The target was coenzyme PQQ synthesis protein D (PqqD) from Zhihengliuella.

Target sequence: MTAAAMERRTVWSRSENVAEVPSPDEGRYAVLPLGPGQEVPLILAGTGAAVWEEVAAGGTTEALVERLAARYDVAPEAIFGQVCAFLDELAGRHLISGVSHND

Starting nanobody, numbered sequentially along the chain: QVQLVESGGGSVQAGGSLRLSCAASGNIFSFALFGWFRQAPGKEREGVAALVPSSGSTYYADSVKGRFTVSLDNAKNTVYLQMNSLKPEDTALYYCAALVLRRVDNSPLVEAELYWGQGTQVTVSA

Predicted complex (target, then binder):
């Protein structure tokens, strides 16, 4: 099973139907995806909040990983797997969507 | 204690309009988010609209976007859902919900709790 986030050119954006309550001075977000079966808010903190912030700027998996690596002063390859896993988790919860480029 | 009381439900024909009200106890700016949810028989409850009081931001599910409008009247401590161009598939029990975020002293933890009203029925006939 191939995760879409591991495709470096997948373009990510936040889903349109996610209500967001930011707490930027605490690095936290409460998010609530609207639609069927979605009535429990999710709290994003730490690196999860950082990924959520970077998805707002958009871009490919590669671009997101590079911006996060710069934020934390680490090599992009050191965090690639962790960032991809979290992007896939957010997508599975309908918080973000990815568009793969096959051509 | 958070108390939410919905009103304004009823029966209308397709194409009609209704305005739901949600009266909230206490200061509505202490709530992080107000949401409108609905549940039709045999289906999962779904969030259809939300409003963040601190920013005024509003959000809508695709199924209602362009037809429903959520708004806030701070003077009346009341959140509204204006429902236009109603369709039979909008028939449901509609709930108001409020999200409260609480900080835990001496901790970075934030507790989240969603409070619910009792619901008001909306029925849209063909």
């Amino acid at each position: 099973m191939t995760a879409a986030a591991m495709e470096r050119r997948t373009v990510w954006s936040r889903s349109e139907n996610v209500a967001e309550v930011p707490s930027p001075d605490e690095g936290r977000y409460a998010v609530l995806p609207l639609g069927p079966g979605q009535e429990v808010p999710l709290i994003l903190a730490g690196t999860g909040a950082a990924v959520w912030e970077e998805v707002a700027a958009g871009g490919t998996t590669e671009a997101l990983v590079e911006r996060l690596a710069a934020r934390y002063d680490v090599a992009p390859e050191a965090i690639f797997g962790q960032v991809c896993a979290f992007l896939d988790e957010l997508a599975g919860r309908h918080l973000i969507s990815g568009v793969s480029h096959n051509d | 204690q958070v108390q939410l009381v919905e009103s304004g439900g009823g029966s209308v024909q397709a194409g009609g309009s209704l305005r739901l009200s949600c009266a909230a106890s206490g200061n509505i700016f202490s709530f992080a988010l107000f949401g409108w949810f609905r549940q039709a028989p045999g289906k999962e409850r779904e969030g259809v609209a939300a409003l963040v009081p601190s920013s005024g931001s509003t959000y809508y599910a695709d199924s209602v976007k362009g037809r429903f409008t959520v708004s806030l009247d701070n003077a009346k401590n009341t959140v509204y859902l204006q429902m236009n161009s109603l369709k039979p598939e909008d028939t449901a029990l509609y709930y108001c919900a409020a999200l409260v975020l609480r900080r835990v002293d001496n901790s970075p933890l934030v507790e989240a709790e969603l409070y619910w009203g009792q619901g008001t029925q909306v029925t849209v006939s063909a």

All structures and changes in binding described here came from prediction, not measurement.

## Candidate 1

With A32L, Y59G and V110A, the binder was predicted to bind far worse, and no reliable pose emerged. Tyr59 in CDR2 had rested on the target's Val18 and Ala19, whereas the binder's Ala32 and Val110 only grazed target Val21 and Arg28, respectively. Losing the ring was the obvious suspect, though this combination could not establish that.

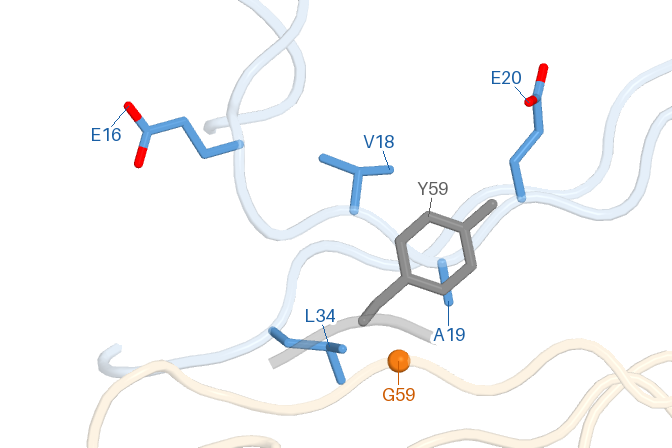
Y59G near target Val18, Ala19 and Glu20, with the old side chain gray, the new residue orange and target residues blue. Only one of the repeated predictions is pictured each time, with dashes for its possible hydrogen bonds; the discussion ignores those that don't recur across predictions.

## Candidate 2

The L33R, R103A, P108L form had a far looser predicted grip and could not be placed with confidence. Leu33 in CDR1 had lain against target Val21, a greasy spot that probably suits a charge poorly. In CDR3, Pro108 had made a backbone hydrogen bond to target Arg28, and Arg103 had brushed target Asp25.

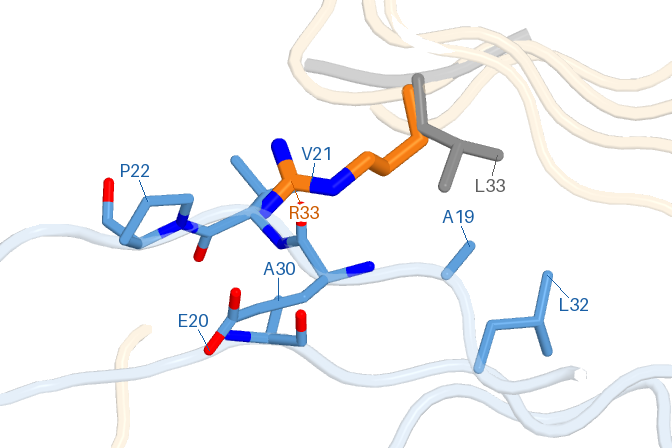
L33R laid onto the parent's pose, near target Val21, Ala30 and Leu32.

## Candidate 3

When L33W, Y59W and P108I were introduced, what we saw was far looser predicted binding, again without a credible pose. The tryptophans may have been too bulky against the target's Val21, Val18 and Ala19, or the loss of proline may have loosened CDR3.

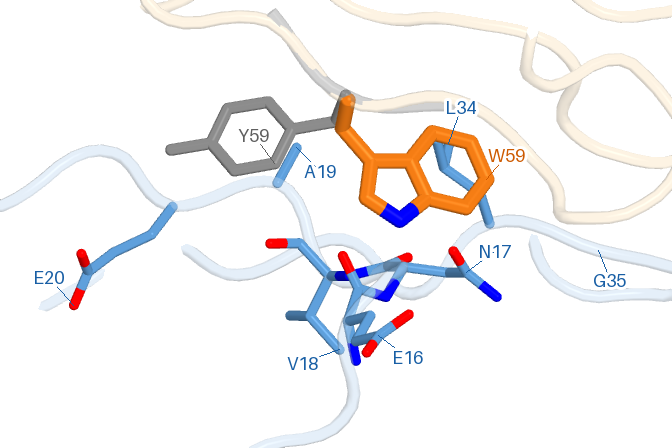
Y59W laid onto the parent's pose, near target Val18, Ala19 and Leu34.

## Candidate 4

With Y59G alone, the binder was predicted to bind far worse, and its pose became uncertain. This mutation was therefore enough to account for candidate 1. Glycine left nothing to cover target Val18 and Ala19, and may also have made the binder's strand too flexible.

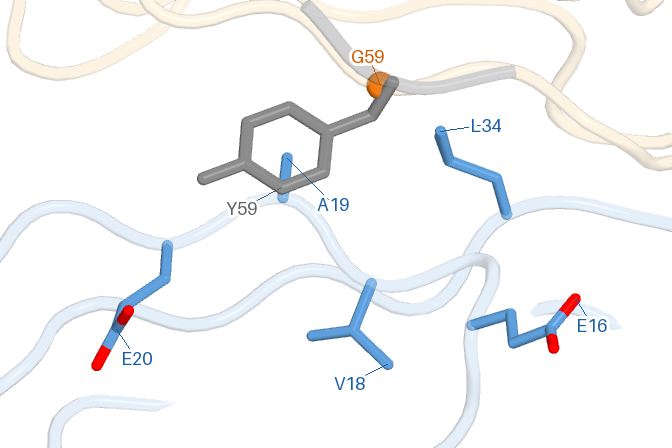
Y59G beside target Val18, Ala19 and Leu34.

## Candidate 5

The L109H form gripped the target more tightly in the prediction and became the parent sequence. Leucine and histidine at this CDR3 position both merely skimmed target Arg28, so the contacts did not explain the gain.

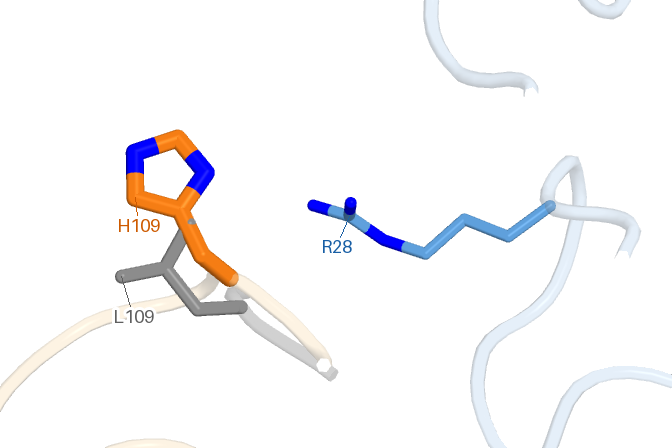
L109H beside target Arg28.

## Candidate 6

Introducing A50I, Y59I and R103G gave looser predicted binding. In CDR2, Ile50 added target Ala19 to its contact with Leu34, while Ile59 touched target Asn17, Val18, Ala19 and Leu34 but lacked the tyrosine's hydrogen bond to the Glu20 backbone. Gly103 gave up the salt bridge that Arg103 made with target Asp25 in this parent. The framework also lost contacts, including the backbone hydrogen bond from Gly47 to target Gly35, so the extra CDR2 packing apparently did not cover the costs.

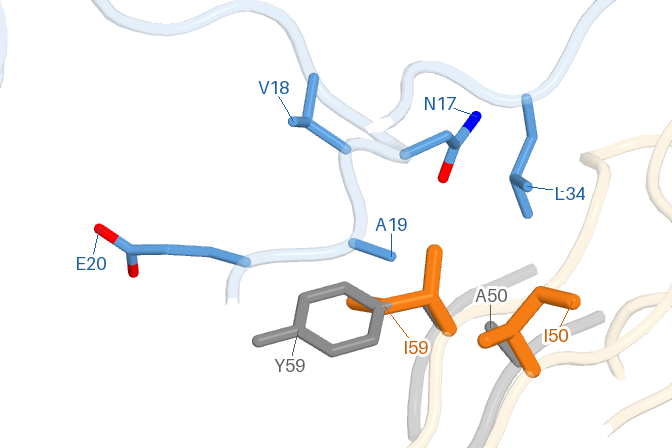
Y59I and A50I near target Asn17, Val18, Ala19 and Leu34.

## Candidate 7

With V52T, the binder was expected to bind worse. Val52 in CDR2 had lightly touched target Glu20, Val21 and Pro22, and threonine no longer reached Pro22. The shapes are nearly identical, so the likely cost was a hydroxyl in a mostly nonpolar spot.

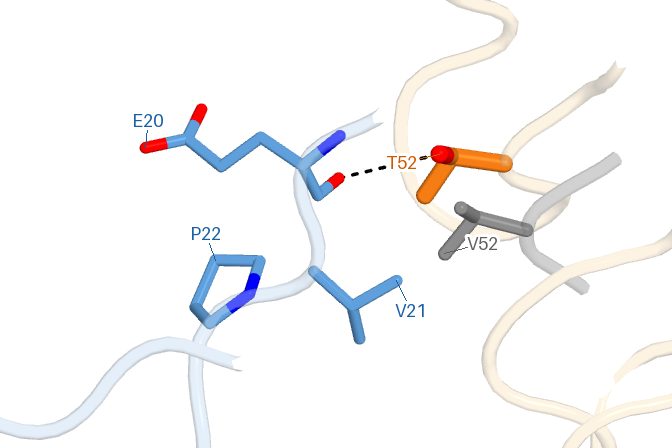
V52T beside target Glu20, Val21 and Pro22.

## Candidate 8

The L33Y, V52A, A112L form had a far weaker computed grip and no dependable pose. Leu33 had nestled against target Val21 and Leu32, with Val52 alongside, and Ala112 in CDR3 had met target Ile43. Enlarging positions 33 and 112 could have crowded these contacts, but no single mutation could be blamed.

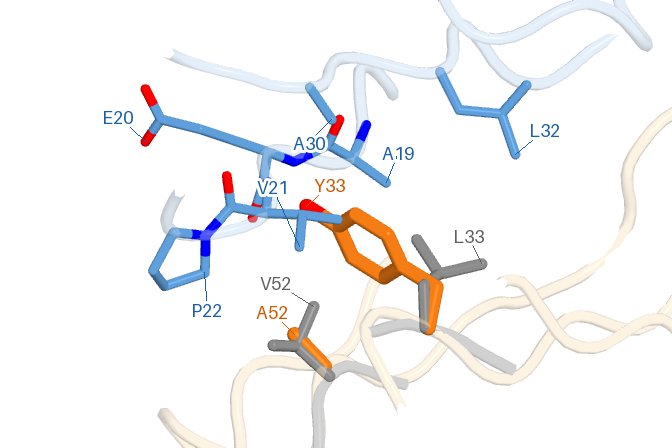
L33Y and V52A laid onto the parent's pose, near target Val21, Pro22 and Leu32.

## Candidate 9

When V52M was introduced, predicted binding was far looser. Methionine pressed on target Val21 more firmly than valine had, yet the binder's framework Trp116 lost touch with target Glu39. The longer chain may have disturbed how the binder sat. Together with V52T, this suggested that position 52 needed to be both compact and nonpolar.

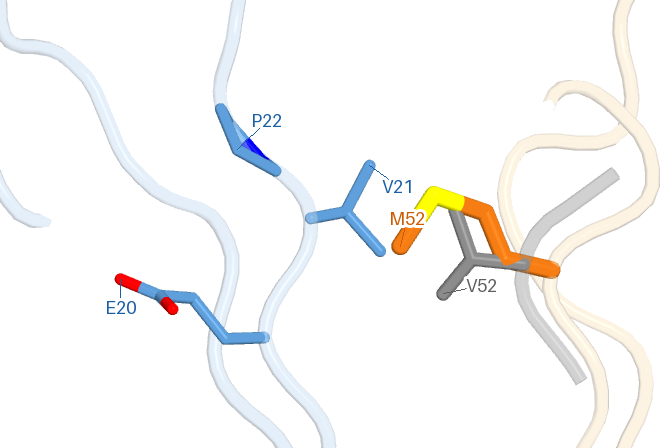
V52M beside target Glu20, Val21 and Pro22.

## Candidate 10

With R103F, the binder was predicted to bind worse. The ring settled against target Ser23, Pro24 and Arg28, and the binder's Ser107 and Val110 gained contacts too, but the salt bridge to target Asp25 was gone. In this pose the charge pair seemed worth more than the packing.

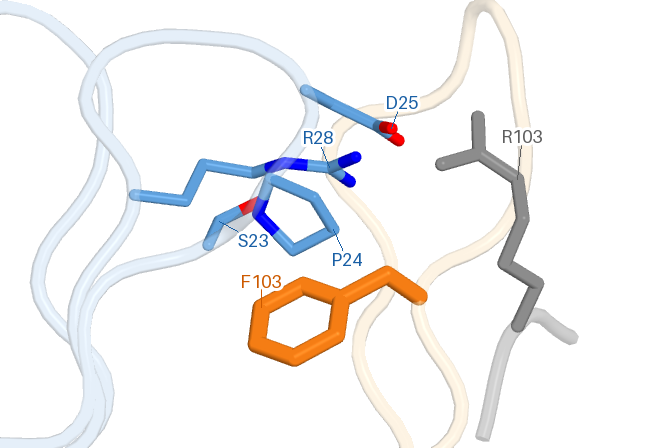
R103F among target Ser23, Pro24, Asp25 and Arg28.

## Candidate 11

The Y59I form had a tighter predicted grip and became the parent sequence, now carrying L109H and Y59I. Isoleucine traded the tyrosine's contacts with target Val18, Ala19 and Glu20 for one with Asn17. The framework adjusted: Phe37 met target Leu34, Gly47 switched its backbone hydrogen bond from target Gly35 to Leu34, and Lys65 lost its salt bridge to target Glu16. A smaller hydrophobic side chain may have allowed a better seating. The setback in candidate 6 thus probably involved A50I or R103G.

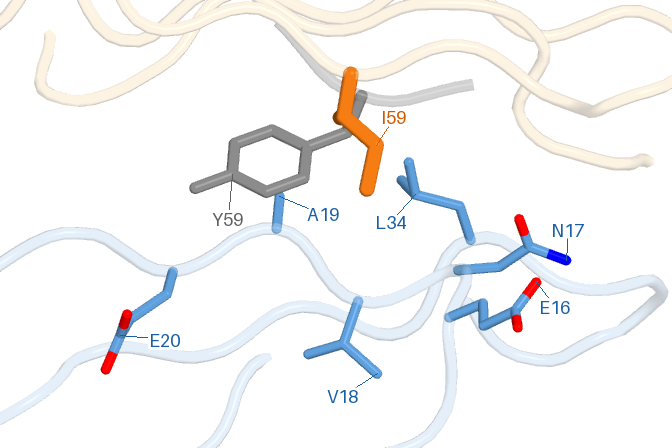
Y59I near target Asn17, Val18, Ala19 and Leu34.

## Candidate 12

Introducing L99I led to looser modelled binding. Either residue at this CDR3 position lay against target Pro41, but with isoleucine the binder's Phe37 and Gly47 let go of target Leu34, even as Ile59 picked it up. Branching closer to the backbone may have nudged the fit.

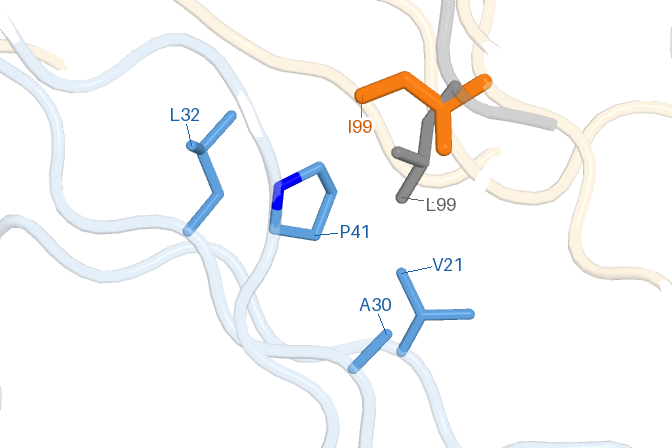
L99I near target Leu32 and Pro41.

## Candidate 13

With R103A, P108L and E113Y, all in CDR3, the binder was predicted to bind far worse and had no trustworthy pose. The mutations removed the arginine paired with target Asp25 and the proline whose backbone bonded to target Arg28. Glu113 had made no lasting contact, though it could have influenced the loop's shape.

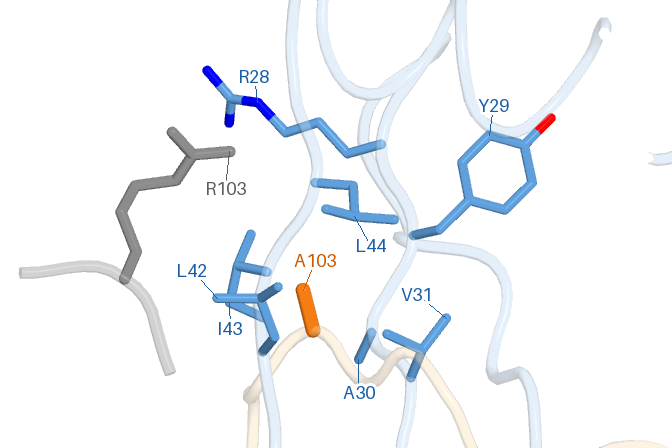
R103A laid onto the parent's pose, with target Arg28, Tyr29 and Ile43 among the residues drawn.

## Candidate 14

The L99A form gripped far less tightly in the prediction. Alanine fell short of target Pro41, the binder's Ala112 left target Ile43, and the framework again released target Leu34. Leucine appeared to supply both the reach and the shape needed here.

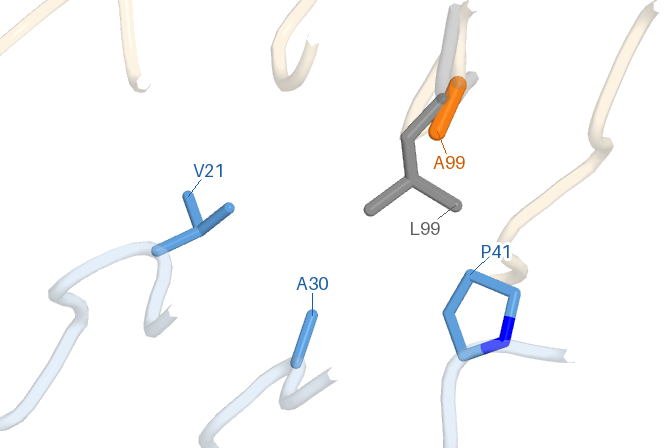
L99A near target Val21, Ala30 and Pro41.

## Candidate 15

When L33G, V52I and L114Y were introduced, predicted binding was far looser, with no convincing pose. Leu33 and Val52 had both covered target Val21, and Leu114 in CDR3 had touched target Leu32. Stripping one side chain while enlarging the others plausibly spoiled the fit to this hydrophobic patch.

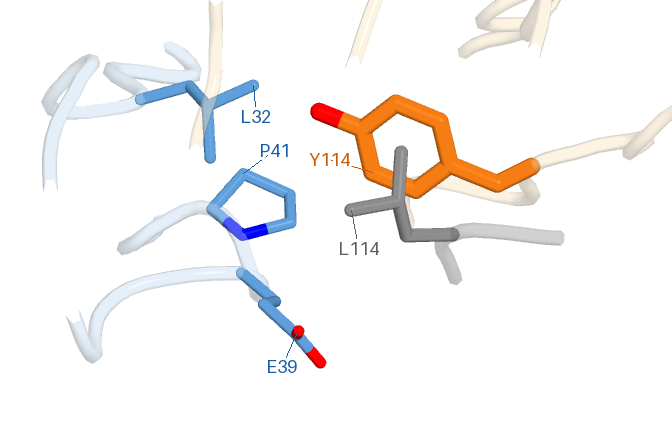
L114Y near target Leu32, Glu39 and Pro41.

## Candidate 16

With L101I, H109L and A112G, the binder was predicted to bind far better, and these CDR3 mutations were kept. The pose shifted, and position 101 moved from target Ala30 to Arg28. His109 had made no lasting contact, but Leu109 tucked against target Leu42, Leu44 and Phe86. Where Ala112 had touched target Pro41 and Ile43, Gly112 formed a backbone hydrogen bond with Pro41. The binder's Phe37 and Gly47 lost their hold on target Leu34.

Leucine had occupied position 109 at the start without finding this patch, so its new role presumably depended on the other mutations. Removing the methyl at 112 may have let the loop lie along the target's strand, although that was not tested alone.

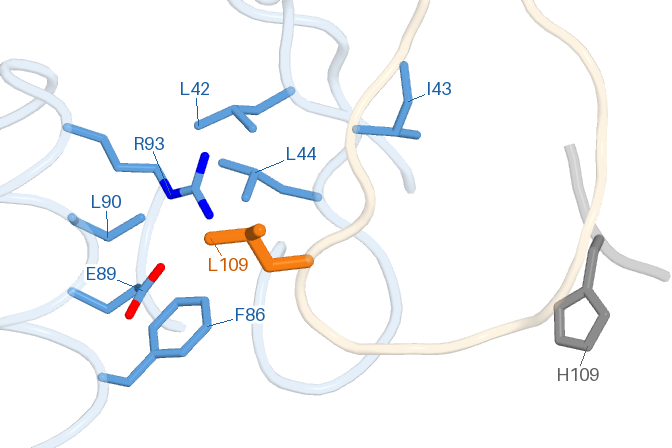
H109L near target Leu42, Leu44 and Phe86, with the old binder laid onto the new pose.

## What the target wants

Candidate 16 was the best design overall, with a confidently modelled interface and far better predicted binding than the starting nanobody. Its net mutations were Y59I, L101I and A112G.

Final sequence: QVQLVESGGGSVQAGGSLRLSCAASGNIFSFALFGWFRQAPGKEREGVAALVPSSGSTIYADSVKGRFTVSLDNAKNTVYLQMNSLKPEDTALYYCAALVIRRVDNSPLVEGELYWGQGTQVTVSA

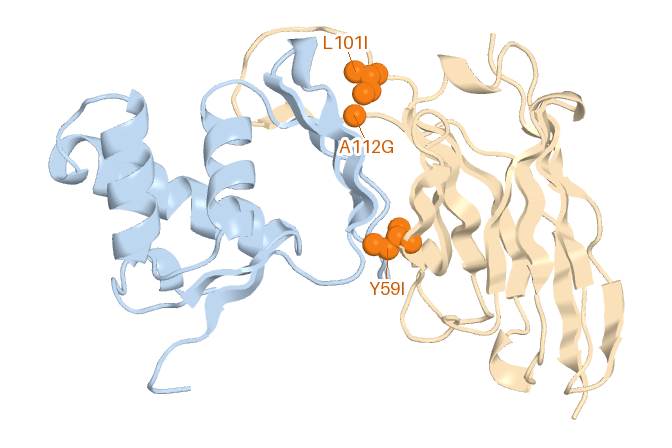
The final complex, with the target pale blue, the binder pale orange and side chains that differ from the start as orange spheres.

The predictions favored a CDR3 running along the target's edge, with backbone hydrogen bonds from binder Pro108, Val110 and Gly112 to target Ala45, Ile43 and Pro41, respectively. That arrangement had glycine at 112, isoleucine at 101, a hydrophobic Leu109 against target Leu42, Leu44 and Phe86, and an acidic Glu111 paired with target Arg93.

Elsewhere they favored closely sized aliphatic side chains: Leu33 and Val52 over target Val21, Ile59 along target Asn17 to Ala19, and Leu99 and Leu114 on target Pro41. In the framework, Arg45 paired with target Glu39, which Phe37 and Trp116 also contacted.

They argued against glycine at 59, a polar or long side chain at 52, and a shortened or β-branched one at 99. Replacing Leu33 or Pro108 always went with far worse predicted binding, though only in combinations. Arg103 seemed worth keeping in the earlier pose, but its salt bridge was not among the final contacts.